Interviewer: The target is UPF0102 protein CT2262 from Chlorobaculum tepidum: MNAPQWLGAEGEKIAARHLAAKGYRIVARNYRFHRNEIDIIAFDGEALCFIEVKTRASLGKGHPAESVTRSKQKEIARAAAGYLASLDDPWITCRFDVIAVLALSIDERSIRKYEIEHIKAAFMVGDKG

The starting antibody Fv is: VH: EVQLVQSGAEVKKPGESLKISCKGSGYSFASPWFGWVRQMPGKGLEWMGYINLLRGYARYSEKFKVQVTISADKSISTAYLQWSSLKASDTAMYYCARELISENFVNYMGVWGQGTLVTVSS VL: DIVMTQTPLSLSVTPGQPASISCRSSQSLLLGSDLYNLHWYLQKPGQSPQLLIYEASNRFSGVPDRFSGSGSGTDFTLKISRVEAEDVGVYYCMQIHGRRYTFGQGTKVEIK

The two are predicted to dock like this:
Amino acid sequence: MNAPQWLGAEGEKIAARHLAAKGYRIVARNYRFHRNEIDIIAFDGEALCFIEVKTRASLGKGHPAESVTRSKQKEIARAAAGYLASLDDPWITCRFDVIAVLALSIDERSIRKYEIEHIKAAFMVGDKG
Amino acid sequence: EVQLVQSGAEVKKPGESLKISCKGSGYSFASPWFGWVRQMPGKGLEWMGYINLLRGYARYSEKFKVQVTISADKSISTAYLQWSSLKASDTAMYYCARELISENFVNYMGVWGQGTLVTVSS
Amino acid sequence: DIVMTQTPLSLSVTPGQPASISCRSSQSLLLGSDLYNLHWYLQKPGQSPQLLIYEASNRFSGVPDRFSGSGSGTDFTLKISRVEAEDVGVYYCMQIHGRRYTFGQGTKVEIK
């Protein structure tokens, strides 16, 4: 049984639902700027969060909360800059988060049980970093 | 079914304070987000701001952020709009709206209250 | 700020005939893959606004199927396939980008 493409989409839906329940305002999903993509963009109060969602099945290898590679961080930063340029708000505080979704049980095309970990400020994107 | 009931019409004088309310009832989508919209006589709709009833966090449009205060009492599912000192230019219809969350988990203004007419004249 | 421009501002329609209302934004309203945070409302005379279409093309619950929304990028359209007397009022488009909400100026629809 192959790990289907729907698993990532289900994980993103779970993450979006989690954020909404926590009082975040989701302002974009699967935002693309040129070749770079951000899974979820949401406000946590005054903080604008650029969120990467990582989904794994419980029997798969690798922990969902694994660090985002430096290359991926740069891709997210480029897309975030594109989104920020579309806003008329020069003083927004930004944050880069990871949401890890571990699927514990799967039914055909649905994640039935899961664990979710929201790692706020999982990495920084700085001029000097 | 989600319903919104706003407080009754108000006639006030310049300089007076005022607090109007919008109470949510019913069940459907468990969205805690309420927005306020102004409609001046004979004019269109203007967004004023929103509040999350559970978090108490409010956000204002730039035009209104120093003119009004948006607050809430989550224990009675009620949002408030208030002025510390009314002006004649505050004469308008004020609508609250309960925001809904789409299948994509993005907010939009879905259910509207009946409106509260505020008249400010000497 | 995003500017929302509706055309026409006023429309007189013979009952049973189609109507079309345009809404144009000063910048793209794309939120992601074919997702637009653009909505349509009707304010009937003496009433509060009511939602017709959300996310550009989705009819809200209870809205008759003679109403449809379409568009992408900066250009959006509300269509009424056959206008009825109960459809009179002012139609507004509204967008949400980031934390900013903008209504169009409104389009008044009348029966002639």

All structures and binding outcomes here are predictions, untested by experiment.

With each chain numbered sequentially and target residues unprefixed, what does H:N52T + L:L31V + L:H97N do?

Designer: Predicted affinity decreases. L:His97 in CDR-L3 hydrogen-bonds to Ser86, whereas asparagine does not, and H:Arg59 loses its salt bridges. The other substitutions change little locally, making the histidine's loss a likely, though unisolated, cause.

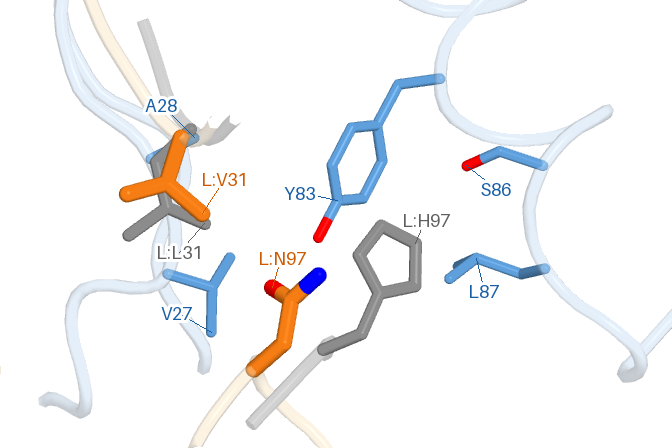
L:L31V and L:H97N near Ala28 and Ser86, with old side chains gray, new ones orange and target residues blue. Only one of the repeated predictions is pictured each time, with dashes for its possible hydrogen bonds; the text goes by what most predictions agree on, which may be fewer bonds.

Interviewer: What about H:W33D + H:Y57K + H:F105E?

Designer: Predicted affinity holds level, so the parent sequence stays. H:Asp33 trades packing against Arg25 for a salt bridge, perhaps offsetting the lost bond from H:Tyr57 to Glu46. H:Glu105 still rests against Ala16 and Arg17.

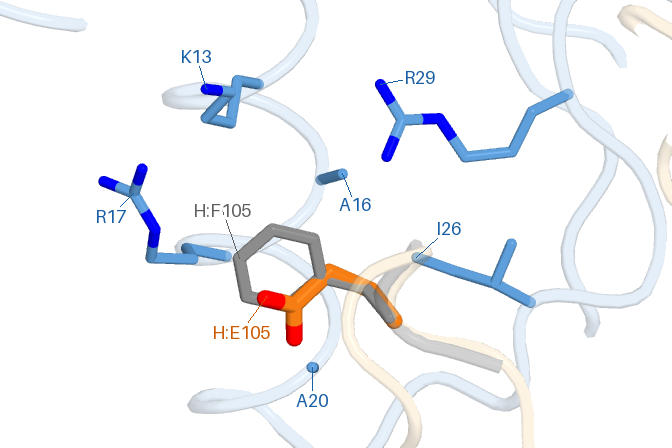
H:F105E beside Ala16 and Arg17.

Interviewer: And H:Y50D + H:I101Y + L:L31Y?

Designer: Again predicted affinity barely moves, and nothing is kept. H:Asp50 pairs with Arg25, H:Tyr101 bonds to Ala20's backbone, and L:Tyr31 covers the strand from Ile26 to Arg29. Contacts lost at Gly23 and Glu46 may cancel those gains.

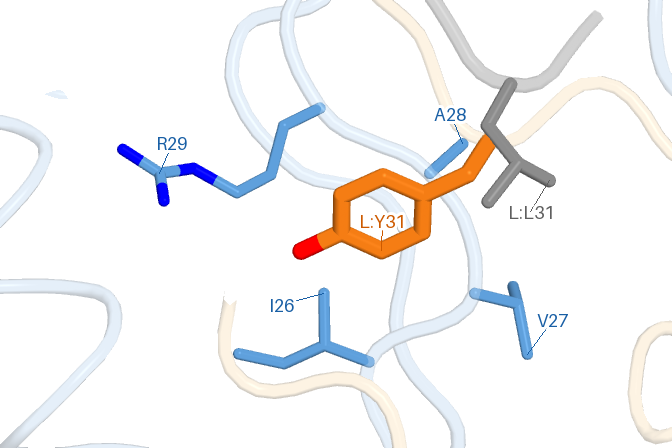
L:L31Y along Ile26 to Arg29.

Interviewer: How does H:I101V + H:N107Q + H:G110A fare?

Designer: These CDR-H3 substitutions decrease predicted affinity. H:Gln107 adds a bond to Tyr24's backbone, while the other positions remain marginal or out of contact. Nothing local explains the decline, though contacts with Gly23 and Asp89 disappear elsewhere.

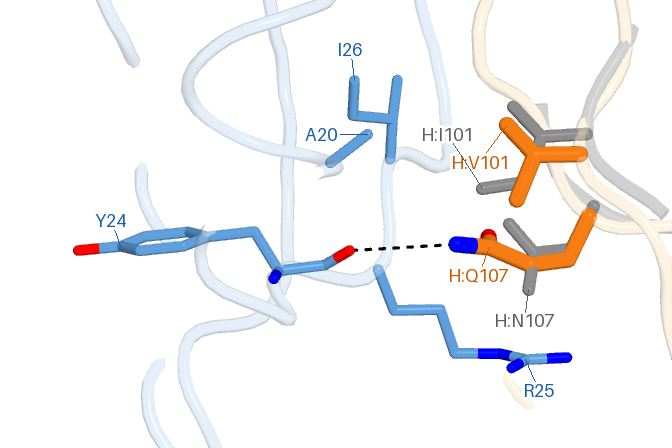
H:N107Q and H:I101V near Ala20, Tyr24 and Arg25.

Interviewer: What follows from H:Y50W + H:R59K + L:L31V?

Designer: Predicted affinity is essentially unchanged, and the parent sequence stands. H:Trp50 lies against Arg25 as tyrosine did. H:Lys59 keeps the Asp89 salt bridge but drops Glu46. L:Val31 touches Ala28 and preserves the main-chain bond to Arg29.

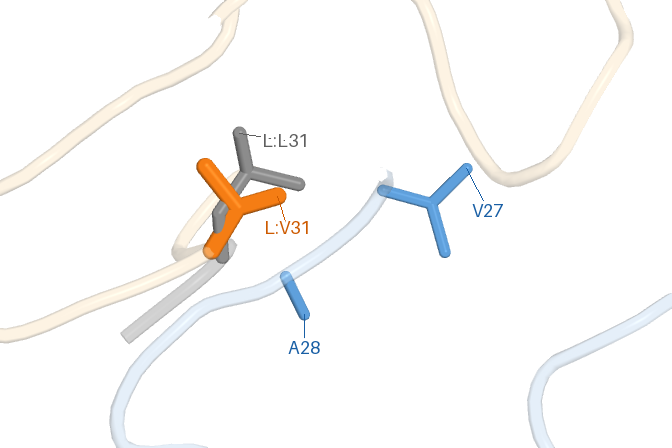
L:L31V beside Val27 and Ala28.

Interviewer: And H:W33D + H:V106W + L:G98Y?

Designer: There is a decrease in predicted affinity. H:Asp33 pairs with Arg25, H:Trp106 spreads over Ile26 to Arg29, and L:Tyr98 reaches Phe43 and Asp89. However, H:Tyr50 leaves Arg25 and H:Arg59 loses Asp89. Bulk at formerly peripheral positions may displace useful contacts.

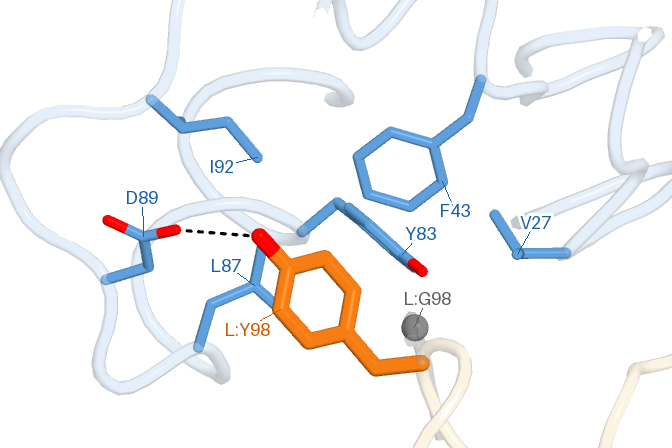
L:G98Y among Phe43, Leu87, Asp89 and Ile92.

Interviewer: What does H:W33F + H:R55D + H:F105G do?

Designer: Predicted affinity increases greatly, making this the parent sequence. H:Phe33 contacts Gly23 as well as Arg25, H:Asp55 gives up arginine's hold on Gly23 and Asp44, and H:Gly105 only grazes the helix. The antibody shifts, bringing H:Pro32 against Ala21 and Gly23, and H:Ile101 against Arg17. Smaller side chains may allow better seating, but no single substitution can be credited.

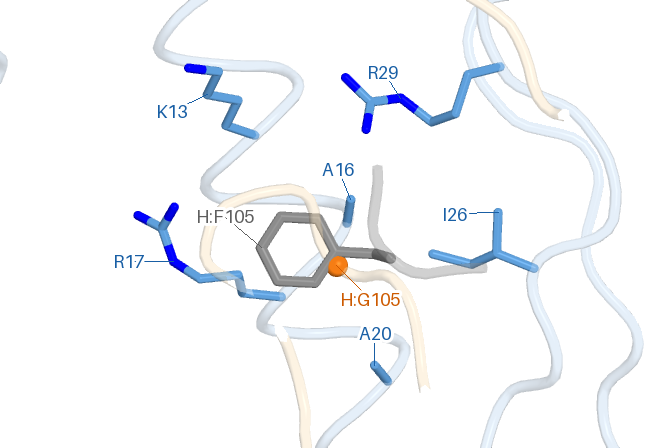
H:F105G beside Ala16, Arg17 and Ala20.

Interviewer: From there, H:P32N + H:E99Y + L:L31M?

Designer: Predicted affinity decreases sharply. H:Asn32 loses proline's packing, H:Tyr99 forfeits the Arg25 salt bridge, and L:Met31 covers less strand than leucine now does. Removing Arg25's charge partner is plausibly costly.

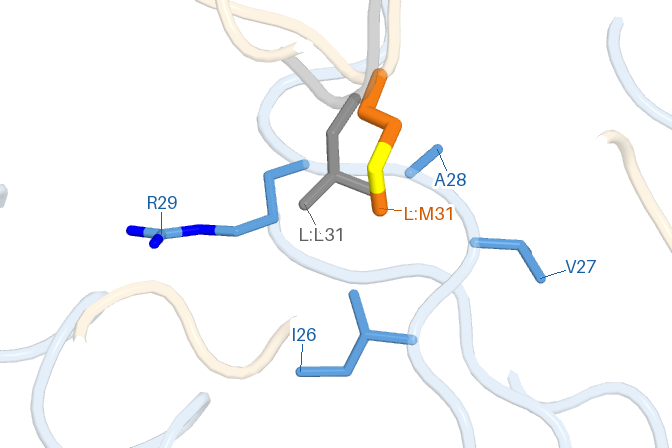
L:L31M along Ile26 to Arg29.

Interviewer: What about H:F33K + H:Y57Q + L:G32Y?

Designer: This round also brings a large decrease in predicted affinity. H:Lys33 puts positive charge beside Arg25 where a ring sat, probably repelling it, and H:Gln57 loses Gly45 and Glu46. A new hydrogen bond from L:Tyr32 to Arg29 apparently cannot compensate.

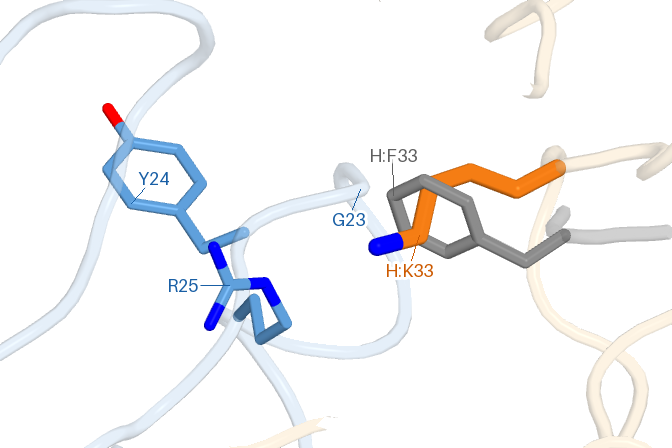
H:F33K near Gly23, Tyr24 and Arg25.

Interviewer: And H:F33Y + L:L31A + L:R99Q?

Designer: Predicted affinity stays about level, so none is carried forward. H:Tyr33 adds a bond to Gly23's backbone, while L:Gln99 exchanges the Glu46 salt bridge for a bond to Gly45's backbone. L:Ala31 keeps the Arg29 bond with less strand packing.

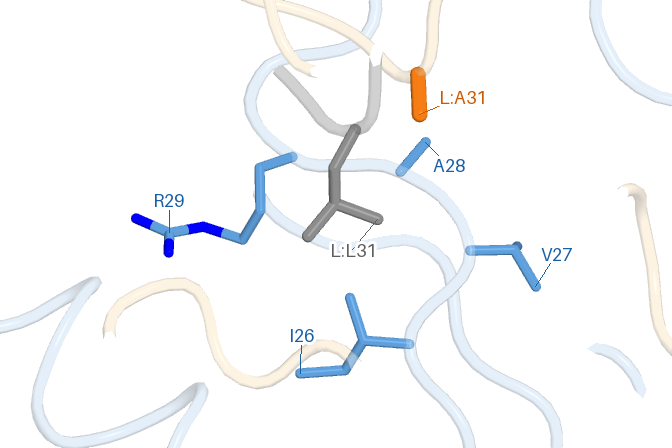
L:L31A beside Ala28 and Arg29.

Interviewer: How does H:P32Y + H:E99W + H:N107F fare?

Designer: Predicted affinity decreases steeply. The antibody cannot be placed reliably, so its new contacts are unknown. As in the round with H:E99Y, both the proline against Ala21 and the acid facing Arg25 are gone, leaving their effects inseparable.

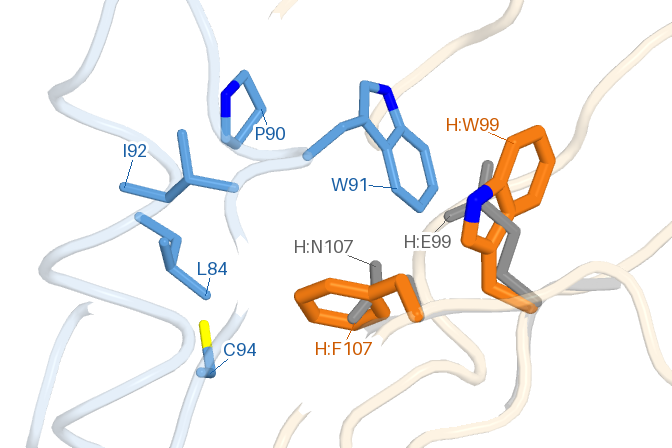
H:N107F and H:E99W near Pro90, Trp91 and Ile92, with the old binder overlaid on the new pose.

Interviewer: What comes of L:L31V + L:S33P + L:R99Q?

Designer: A slight increase in predicted affinity makes this the parent sequence. In CDR-L1, L:Val31 narrows its packing to Ala28, and L:Pro33 rests against Asn30 where serine hydrogen-bonded. L:Gln99 loses the Glu46 salt bridge but touches Arg25 alongside Phe43. Proline might steady the loop, though its contribution is not isolated.

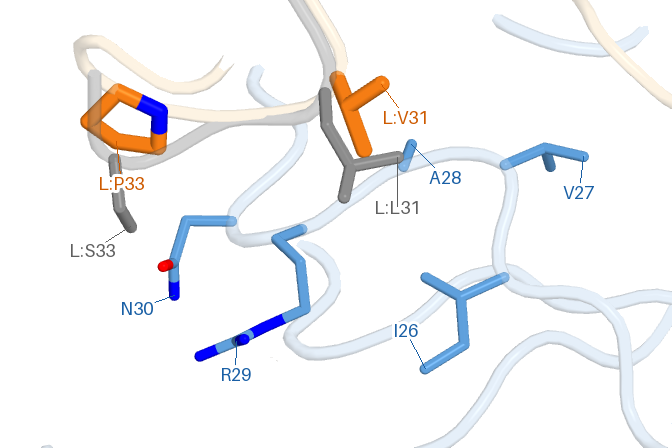
L:L31V and L:S33P along Ile26 to Asn30.

Interviewer: And H:S31Y + H:P32Q + H:Y57D?

Designer: They decrease predicted affinity. None of the new side chains holds a contact. H:Ser31 was already marginal, so the cost probably lies in losing H:Pro32 against Ala21 and Gly23, or H:Tyr57 against Gly45 and Glu46.

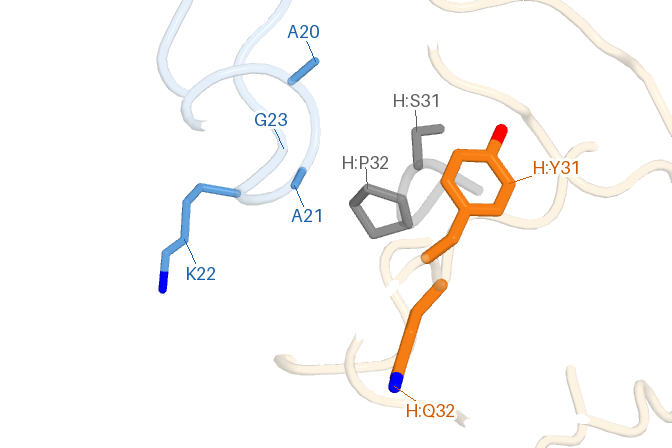
H:P32Q and H:S31Y near Ala20 to Gly23.

Interviewer: What about H:E99D + H:I101L + H:G105F?

Designer: Predicted affinity increases slightly, and these are kept. H:Asp99 preserves the Arg25 salt bridge. H:Leu101 largely withdraws from the helix, while H:Phe105 covers Lys13, Ala16, Arg17 and Ala20, whose aliphatic portions can suit a ring. Phenylalanine's return suggests glycine there is not essential to the earlier gain.

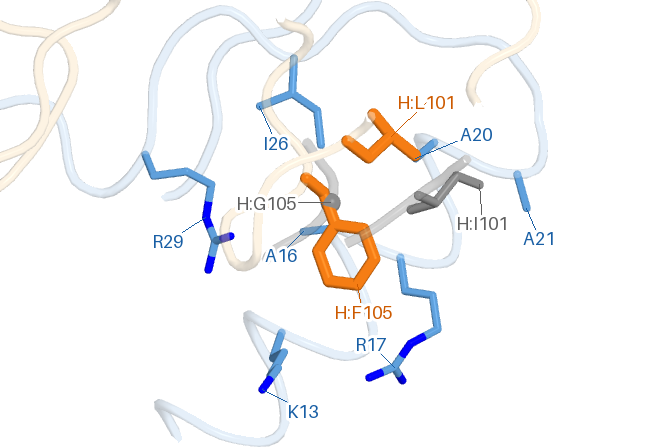
H:G105F and H:I101L beside Lys13, Ala16, Arg17 and Ala20.

Interviewer: Which variant ranks highest overall?

Designer: That one, with predicted affinity far above the start: VH: EVQLVQSGAEVKKPGESLKISCKGSGYSFASPFFGWVRQMPGKGLEWMGYINLLDGYARYSEKFKVQVTISADKSISTAYLQWSSLKASDTAMYYCARDLLSENFVNYMGVWGQGTLVTVSS VL: DIVMTQTPLSLSVTPGQPASISCRSSQSLLVGPDLYNLHWYLQKPGQSPQLLIYEASNRFSGVPDRFSGSGSGTDFTLKISRVEAEDVGVYYCMQIHGQRYTFGQGTKVEIK

It carries H:W33F + H:R55D + H:E99D + H:I101L + L:L31V + L:S33P + L:R99Q, and its interface is modelled with confidence.

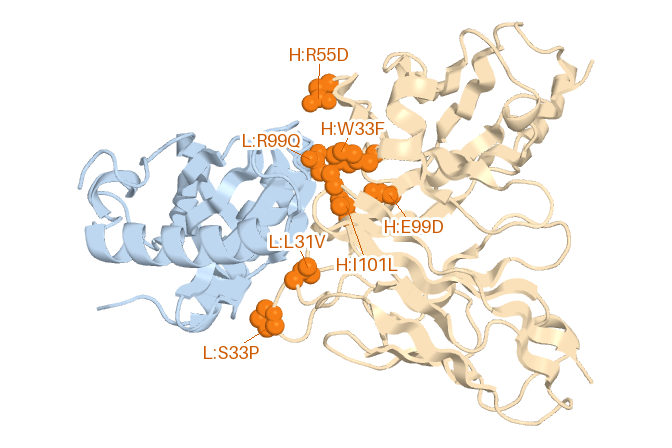
The final complex, with the target pale blue, the binder pale orange and side chains differing from the start as orange spheres.

Interviewer: What does this target want from a binder?

Designer: The predictions favor surrounding Arg25 with an acid at H:99 and aromatic rings at H:33, H:50 and L:101. Around that center, they favor H:Phe105 on the helix, H:Tyr57 against Gly45 and Glu46, H:Arg59 paired with Asp89, and L:His97 bonded to Ser86. Position L:31 bonds to Arg29 through its backbone and tolerates varied side chains.

They disfavor combinations that put positive charge at H:33, replace H:Pro32 or swap the H:99 acid for an aromatic. Extra bulk does not reliably raise predicted affinity, even when it adds contacts. Because the substitutions come in groups, each positional preference remains an inference.